Changing a minibinder against 7,8-dihydroneopterin aldolase, one step at a time

The target is 7,8-dihydroneopterin aldolase from Elstera, and the binder is a minibinder of 89 residues.

Target sequence: MPLRPTQGLRRLYVHDLEMMADIGVYPEEKGVLQPIAVSVDLLVMETEPGADDLAAVVCYATLADEIRSLVTGTRVNLVETLADRIARLCLADGRVRTARVRVEKRAVMPDARAVGVEIERSAP
Starting binder sequence: SHLERLRRGELSLAEAFREIRRLLRRAAAGGSSEDARALIEEAKALQREAMREWVRRNPRALGPGQAEQAERSGDRAAERIEEALRRRQ

The predicted pose of the binder on its target:
Amino acid sequence: MPLRPTQGLRRLYVHDLEMMADIGVYPEEKGVLQPIAVSVDLLVMETEPGADDLAAVVCYATLADEIRSLVTGTRVNLVETLADRIARLCLADGRVRTARVRVEKRAVMPDARAVGVEIERSAP
Amino acid sequence: SHLERLRRGELSLAEAFREIRRLLRRAAAGGSSEDARALIEEAKALQREAMREWVRRNPRALGPGQAEQAERSGDRAAERIEEALRRRQ
């Protein structure tokens, strides 16, 4: 479910960002890359109207690059662990109030499009 | 073979990555080291081809050197399976 913005907040999202990950608890998964998809939905503090400048907003392209770097630079057992790390990455920008993260393994079950987890974390 | 089917477009990338893990699982369960080695070599070949095709379809998804490393990603799994088989003797 997408986040619903409230007063003073804007929803920013990247959905189904595809990448390869070293993830999983089973011996046949460790050290073998498999396809995953990452989706993030953020509630970010609105900047002032009329600021037509990339520096005034949270940049989804930079976020996608950061997510890719995190995933390729790590190995985790659980999709939950990866989702939590991605949420922390998003929340490191002080303008981000809430991060909802979904991580899907896309090549696990022949009769399911994906299996995965979705979490939501908020800034303190 | 799964490799030939992948090259002909008769095996999807998702199916290929699933079959790689299935081959490695079978190698770990195999009774003889010769049978396990054959399964491992098949999995490695399939991993390389599947990864090349994935990178071709996603040219901006991996950074410098990551694609080359990804093609060899099955080597660590193969080493662990071979070690585990040696310990079971």

Every structure and every outcome below was computed; nobody made these proteins or measured their binding.

Step 1. The first parent was the starting design, and the substitution was L24G, in the binder's helix 2. L24 packed against the target's E28. By the model's reckoning, the L24G variant was a far weaker binder than the parent, so L24 stayed. The variant gave no reliable picture of where G24 sat, so its new contacts are unknown. A likely reason is that glycine has no side chain to replace leucine's contact, and it also tends to loosen a helix.

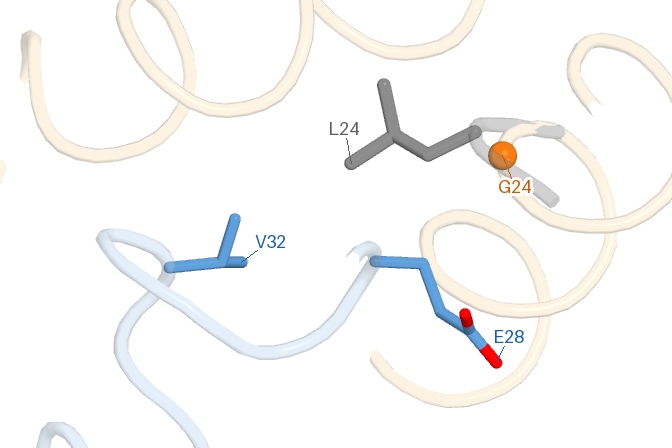
L24G, with the old side chain in gray, the new residue in orange and the target's E28 and V32 in blue. Throughout, dashed lines are the polar contacts of just the one model drawn; the text goes by what most predictions agree on, which may be fewer bonds.

Step 2. Three substitutions came together: A14S and R18Y in helix 2, and I40L in helix 3. A14 packed on the target's A107, R18 packed on the target's V108 and P110, and I40 had no steady contact with the target. The trio was predicted to leave the binder's hold on the target tighter than the parent's, and all three were carried forward. The S14 side chain now hydrogen-bonded to the backbone of the target's R106, and Y18 packed on V108, M109 and P110. An aromatic ring probably suits this largely nonpolar patch better than a charged arginine, but the trio was never separated, so no single substitution can take the credit.

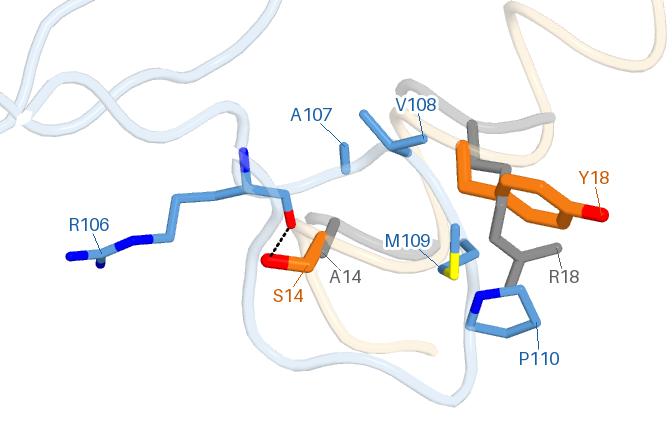
R18Y and A14S, with the target's R106, A107, V108, M109 and P110.

Step 3. Next came S73W, in helix 4. S73 packed on the target's V32 and L33, and its side chain hydrogen-bonded to the backbone of L33. Introduced into this binder, S73W was predicted to be a severe setback for binding, and the parent was kept. W73 packed on M20 and L33, but the serine's hydrogen bond was gone, the whole binder shifted, and R80 lost its hydrogen bonds to the backbone of the target's P27 and K30. Tryptophan was probably too large for a place that had held a small serine.

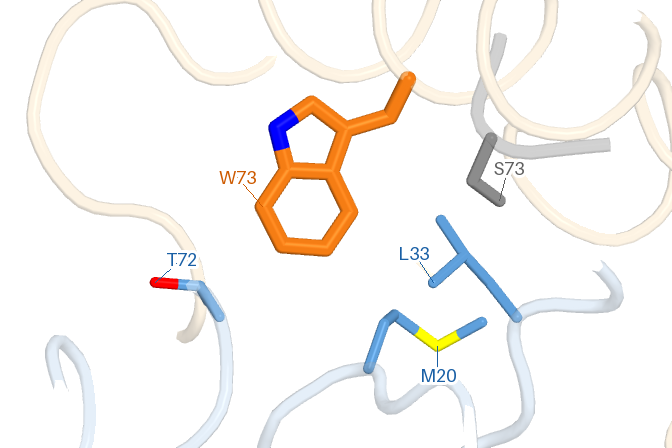
S73W, with the old binder laid onto the new pose and the target's M20, L33 and T72.

Step 4. Three helix 4 substitutions were made at once: S73Q, A77G and R80E. S73 had the contacts described in step 3, A77 lightly touched the target's K30 and V32, and the R80 side chain hydrogen-bonded to the backbone of P27 and K30. Scoring of the trio against the target placed it, as a prediction, far below the parent, which was retained. Q73 still packed on L33 but made no hydrogen bond there, while G77 and E80 only grazed G31. Losing the hydrogen bonds of both S73 and R80 may have contributed, though the trio does not show which substitution did the harm.

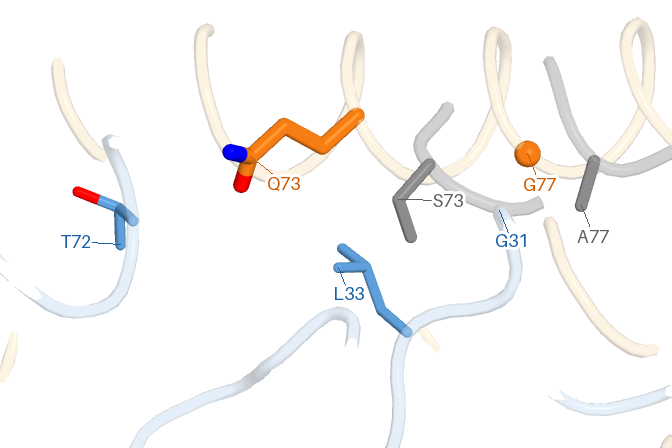
S73Q and A77G, with the old binder laid onto the new pose and the target's G31, L33 and T72.

Step 5. The substitution was R21Q, in helix 2, where R21 packed on the target's E29. Our model suggested that R21Q hinders recognition of the target, and R21 stayed in the parent. Q21 packed on the target's Q34 instead, and Y18 lost its contact with M109. Glutamine is neutral, so it could not offer the acidic E29 the positive charge that arginine had, which may be part of the reason.

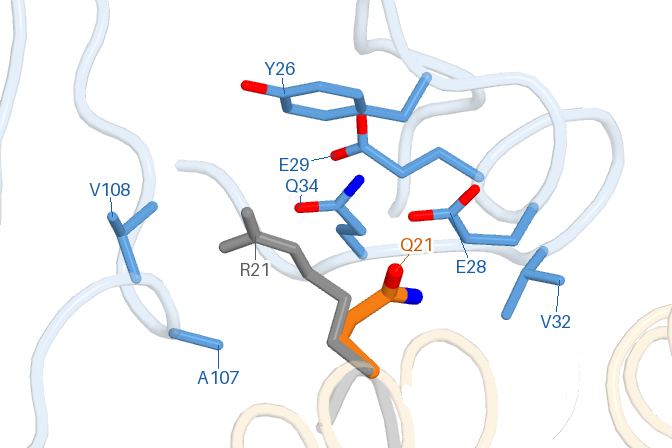
R21Q, with the target's Y26, E28, E29, V32, Q34, A107 and V108.

Step 6. M51V changed helix 3, where M51 packed on the target's M20. By the model's reckoning, the M51V variant was a stronger binder than the parent, and V51 was carried forward. V51 itself made only slight contact with M20. The gains were at its neighbors: F17 now packed on A107, L24 on V32, and the Q47 side chain hydrogen-bonded to the backbone of L33. The shorter valine may have let the surrounding residues settle closer to the target.

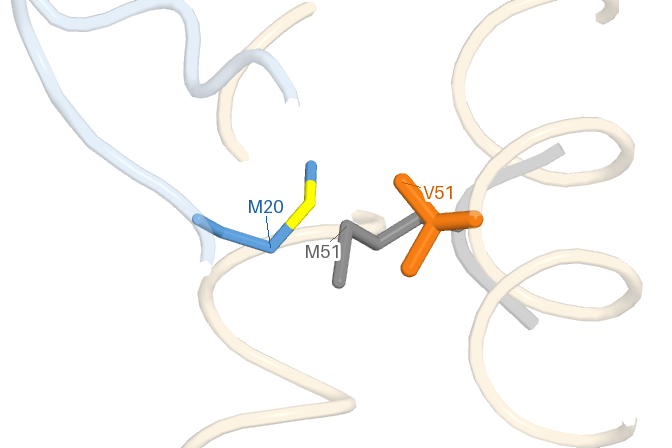
M51V, with the target's M20.

Step 7. R80M replaced a helix 4 arginine whose side chain hydrogen-bonded to the backbone of the target's P27 and K30 and packed on K30. R80M was predicted to leave the binder's hold on the target about as it was, and the parent kept R80. M80 had no steady contact with the target, so the contacts alone would have suggested a loss. One possible offset is that arginine and K30 are both positively charged, and methionine removed that repulsion.

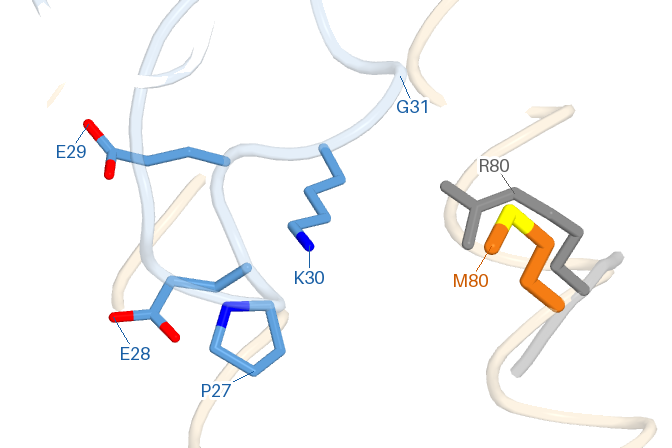
R80M, with the target's P27, E28, E29, K30 and G31.

Step 8. A77S was also in helix 4, where A77 made only light contact with the target's E28, K30 and V32. Introduced into this binder, A77S was predicted to be a roughly neutral change for binding, and A77 was kept. The S77 side chain hydrogen-bonded to the backbone of E28, but F17 lost its contact with A107 and L24 its contact with V32. The new polar contact and these losses may have canceled out.

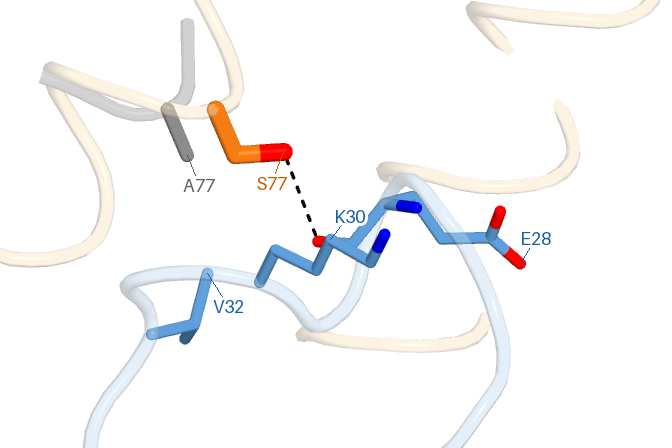
A77S, with the target's E28, K30 and V32.

Step 9. R21V returned to the helix 2 position of step 5. In the current parent, R21 packed on the target's E29, Q34 and A107, and its side chain hydrogen-bonded to the backbone of A107. Scoring of R21V against the target placed it, as a prediction, above the parent, and V21 was carried forward. V21 packed only on E29, while S14 gained a hydrogen bond to the backbone of V108 and Y18 regained M109. The direct contacts of residue 21 do not explain the gain. Since neutral glutamine did worse here, losing the charge is not enough of an explanation; a small nonpolar side chain may simply fit better.

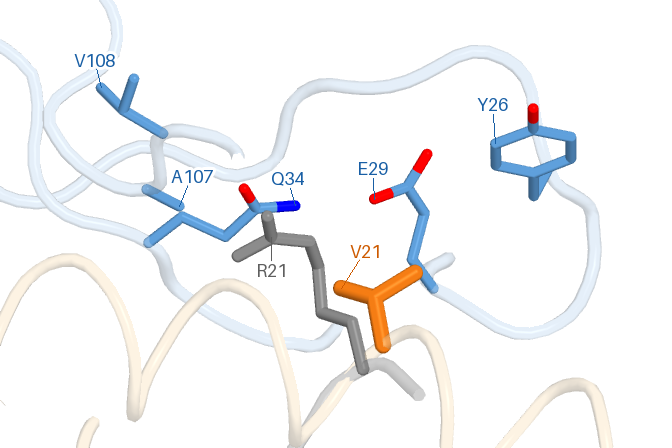
R21V, with the target's Y26, E29, Q34, A107 and V108.

Step 10. Three substitutions were combined: Y18E in helix 2, Q47R in helix 3 and A61M in a loop. Y18 packed on the target's A107, V108, M109 and P110; the Q47 side chain hydrogen-bonded to the backbone of L33; and the backbone of A61 hydrogen-bonded to R68. Our model suggested that the trio severely hinders recognition of the target, and none was kept. The variant's placement on the target was too uncertain to read new contacts. A charged glutamate is a poor replacement for an aromatic ring on a mostly nonpolar patch, but the other two substitutions may share the blame.

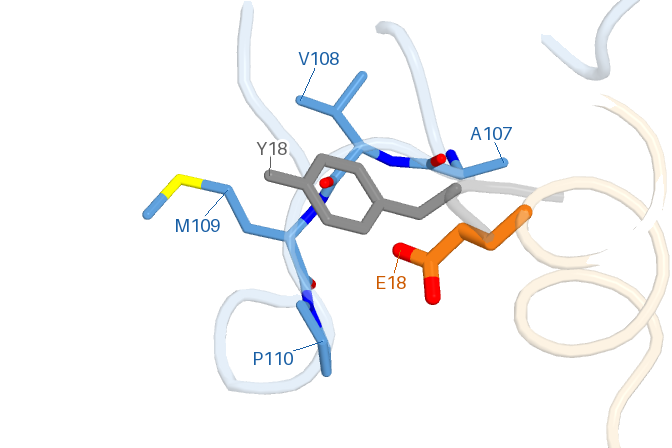
Y18E, with the target's A107, V108, M109 and P110.

Step 11. F17M and R25H in helix 2 were joined by V51M in helix 3, which undid the substitution of step 6. F17 packed on the target's M20, P35 and A107, R25 packed on Y26 and E28, and V51 lightly touched M20. By the model's reckoning, this triple variant was a far weaker binder than the parent, which was kept. No dependable contacts could be read for the new residues. Methionine lacks phenylalanine's aromatic ring, and histidine is usually less positively charged than arginine beside an acidic E28; either could matter, and the trio does not separate them.

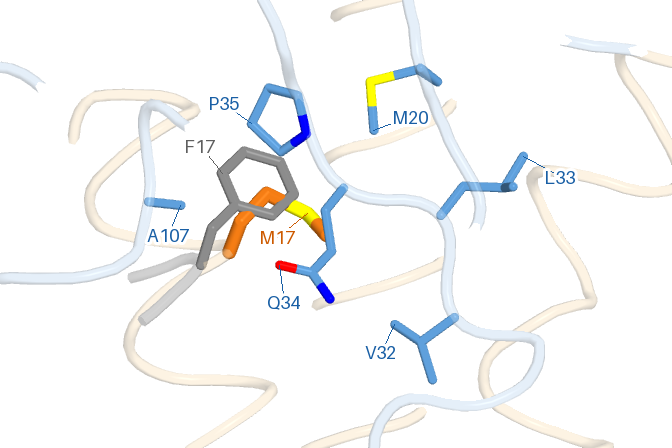
F17M, with the target's M20, V32, L33, Q34, P35 and A107.

Step 12. W54Y in helix 3, A61K in a loop and R76T in helix 4 came together. W54 packed on the target's E18, M19, M20 and P35, the backbone of A61 hydrogen-bonded to R68, and R76 only brushed G31. The trio was predicted to leave the binder's hold on the target much looser than the parent's, so all three were dropped. Y54 kept M20 and P35 but lost E18 and M19, K61 formed a salt bridge with E18, and T76 had no steady contact. The smaller ring of tyrosine may have covered less of the target, though its share of the loss is not isolated.

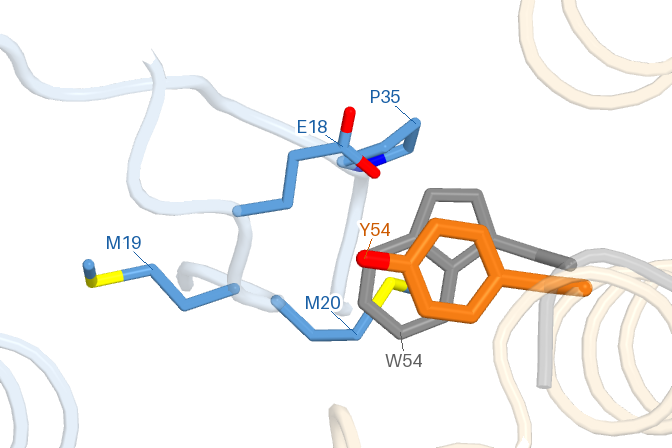
W54Y, with the target's E18, M19, M20 and P35.

Step 13. S73L tested helix 4 again, where S73 packed on the target's V32 and L33 and hydrogen-bonded through its side chain to the backbone of L33. Introduced into this binder, S73L was predicted to be a severe setback for binding, and S73 remained. L73 packed on L33 alone, and the hydrogen bonds from S14 to V108 and from Q47 to L33 disappeared too. Leucine is nonpolar and cannot replace the serine's hydrogen bond, which is the likeliest reason.

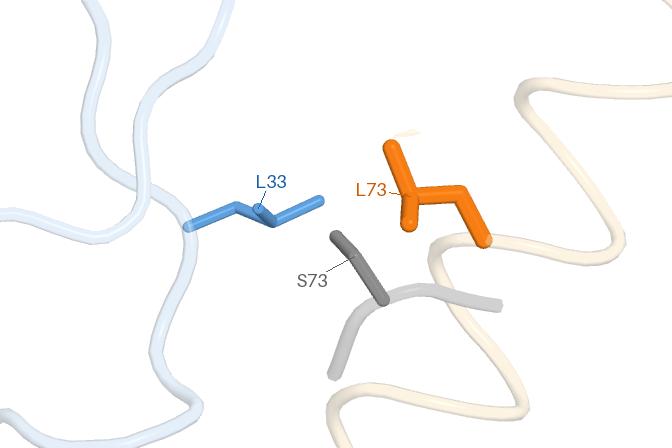
S73L, with the old binder laid onto the new pose and the target's L33.

Step 14. F17Y, in helix 2, altered a residue that packed on the target's M20, P35 and A107. Scoring of F17Y against the target placed it, as a prediction, far below the parent, and F17 was retained. Y17 kept P35 and A107 but exchanged M20 for Q34, and S14 lost its hydrogen bond to V108. Tyrosine differs from phenylalanine by one hydroxyl group, so that added polarity was probably unwelcome in a mainly nonpolar spot.

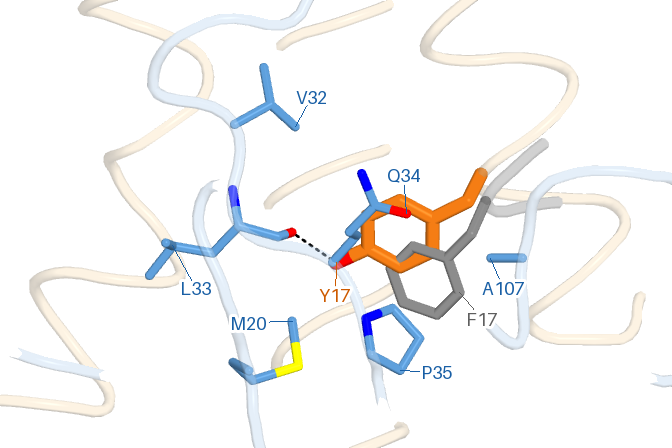
F17Y, with the target's M20, V32, L33, Q34, P35 and A107.

Step 15. R76L was in helix 4, where R76 only brushed the target's G31. Our model suggested that R76L has little effect on recognition of the target, and the parent kept R76. L76 had no steady contact with the target. With so little contact to lose, a neutral result is unsurprising.

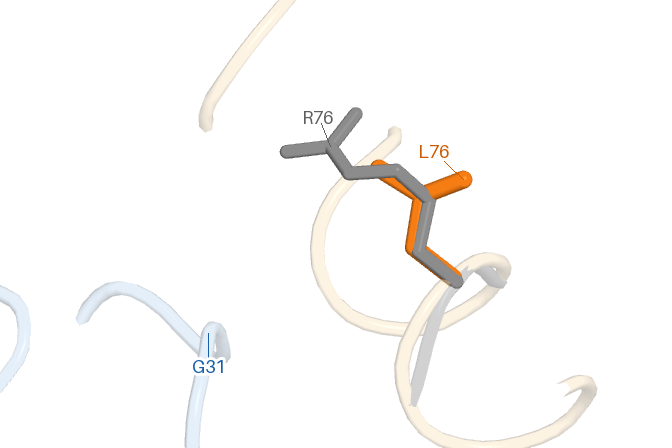
R76L, with the target's G31.

Step 16. L24H revisited the helix 2 position of step 1, where L24 packed on the target's E28. By the model's reckoning, the L24H variant was a far weaker binder than the parent, so L24 stayed. H24 packed on V32 instead of E28, and S14 lost its hydrogen bond to V108. Histidine is more polar than leucine, which may be why it served poorly here.

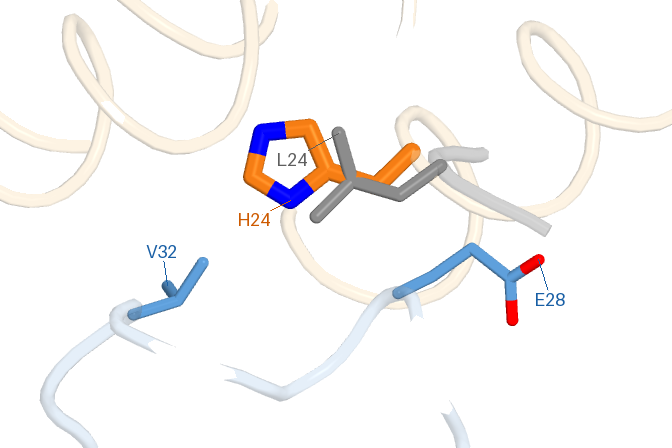
L24H, with the target's E28 and V32.

The best design overall was therefore the parent from step 9, which carries A14S, R18Y, I40L, M51V and R21V. It was predicted to bind far better than the starting design.

Final binder sequence: SHLERLRRGELSLSEAFYEIVRLLRRAAAGGSSEDARALLEEAKALQREAVREWVRRNPRALGPGQAEQAERSGDRAAERIEEALRRRQ

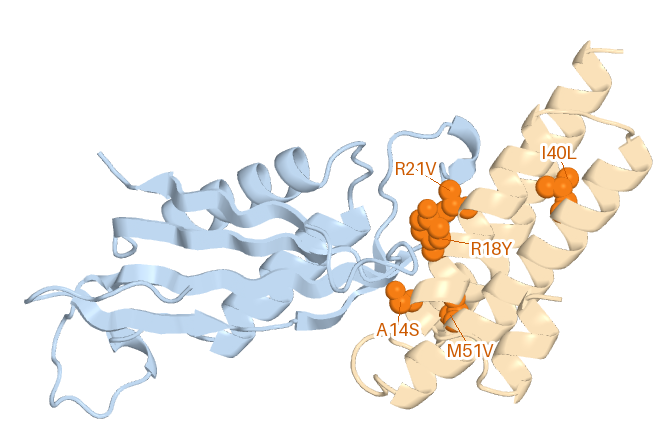
The whole final complex, with the target in pale blue, the binder in pale orange and the side chains that differ from the start as orange spheres.

What this target wants from a binder, as far as the predictions show, is a mostly nonpolar helix 2 with a few well-placed polar contacts around it. They favor phenylalanine at 17, against the target's M20, P35 and A107, where even tyrosine was costly. They favor leucine at 24, where glycine and histidine both failed badly, and valine at 21, ahead of arginine and glutamine. Tyrosine at 18 looks well suited to the patch from A107 to P110, although it was only tested alongside other changes. In helix 3, valine at 51 was favored over methionine, and tryptophan at 54 covers E18, M19, M20 and P35; its replacement was tested only in a losing trio. In helix 4, position 73 calls for a small side chain that can hydrogen-bond to the backbone of L33, and the predictions warn against tryptophan and leucine there. Positions 76, 77 and 80 each tolerated one substitution tested alone, so they seem freer, though glutamate at 80 appeared in a trio that did badly.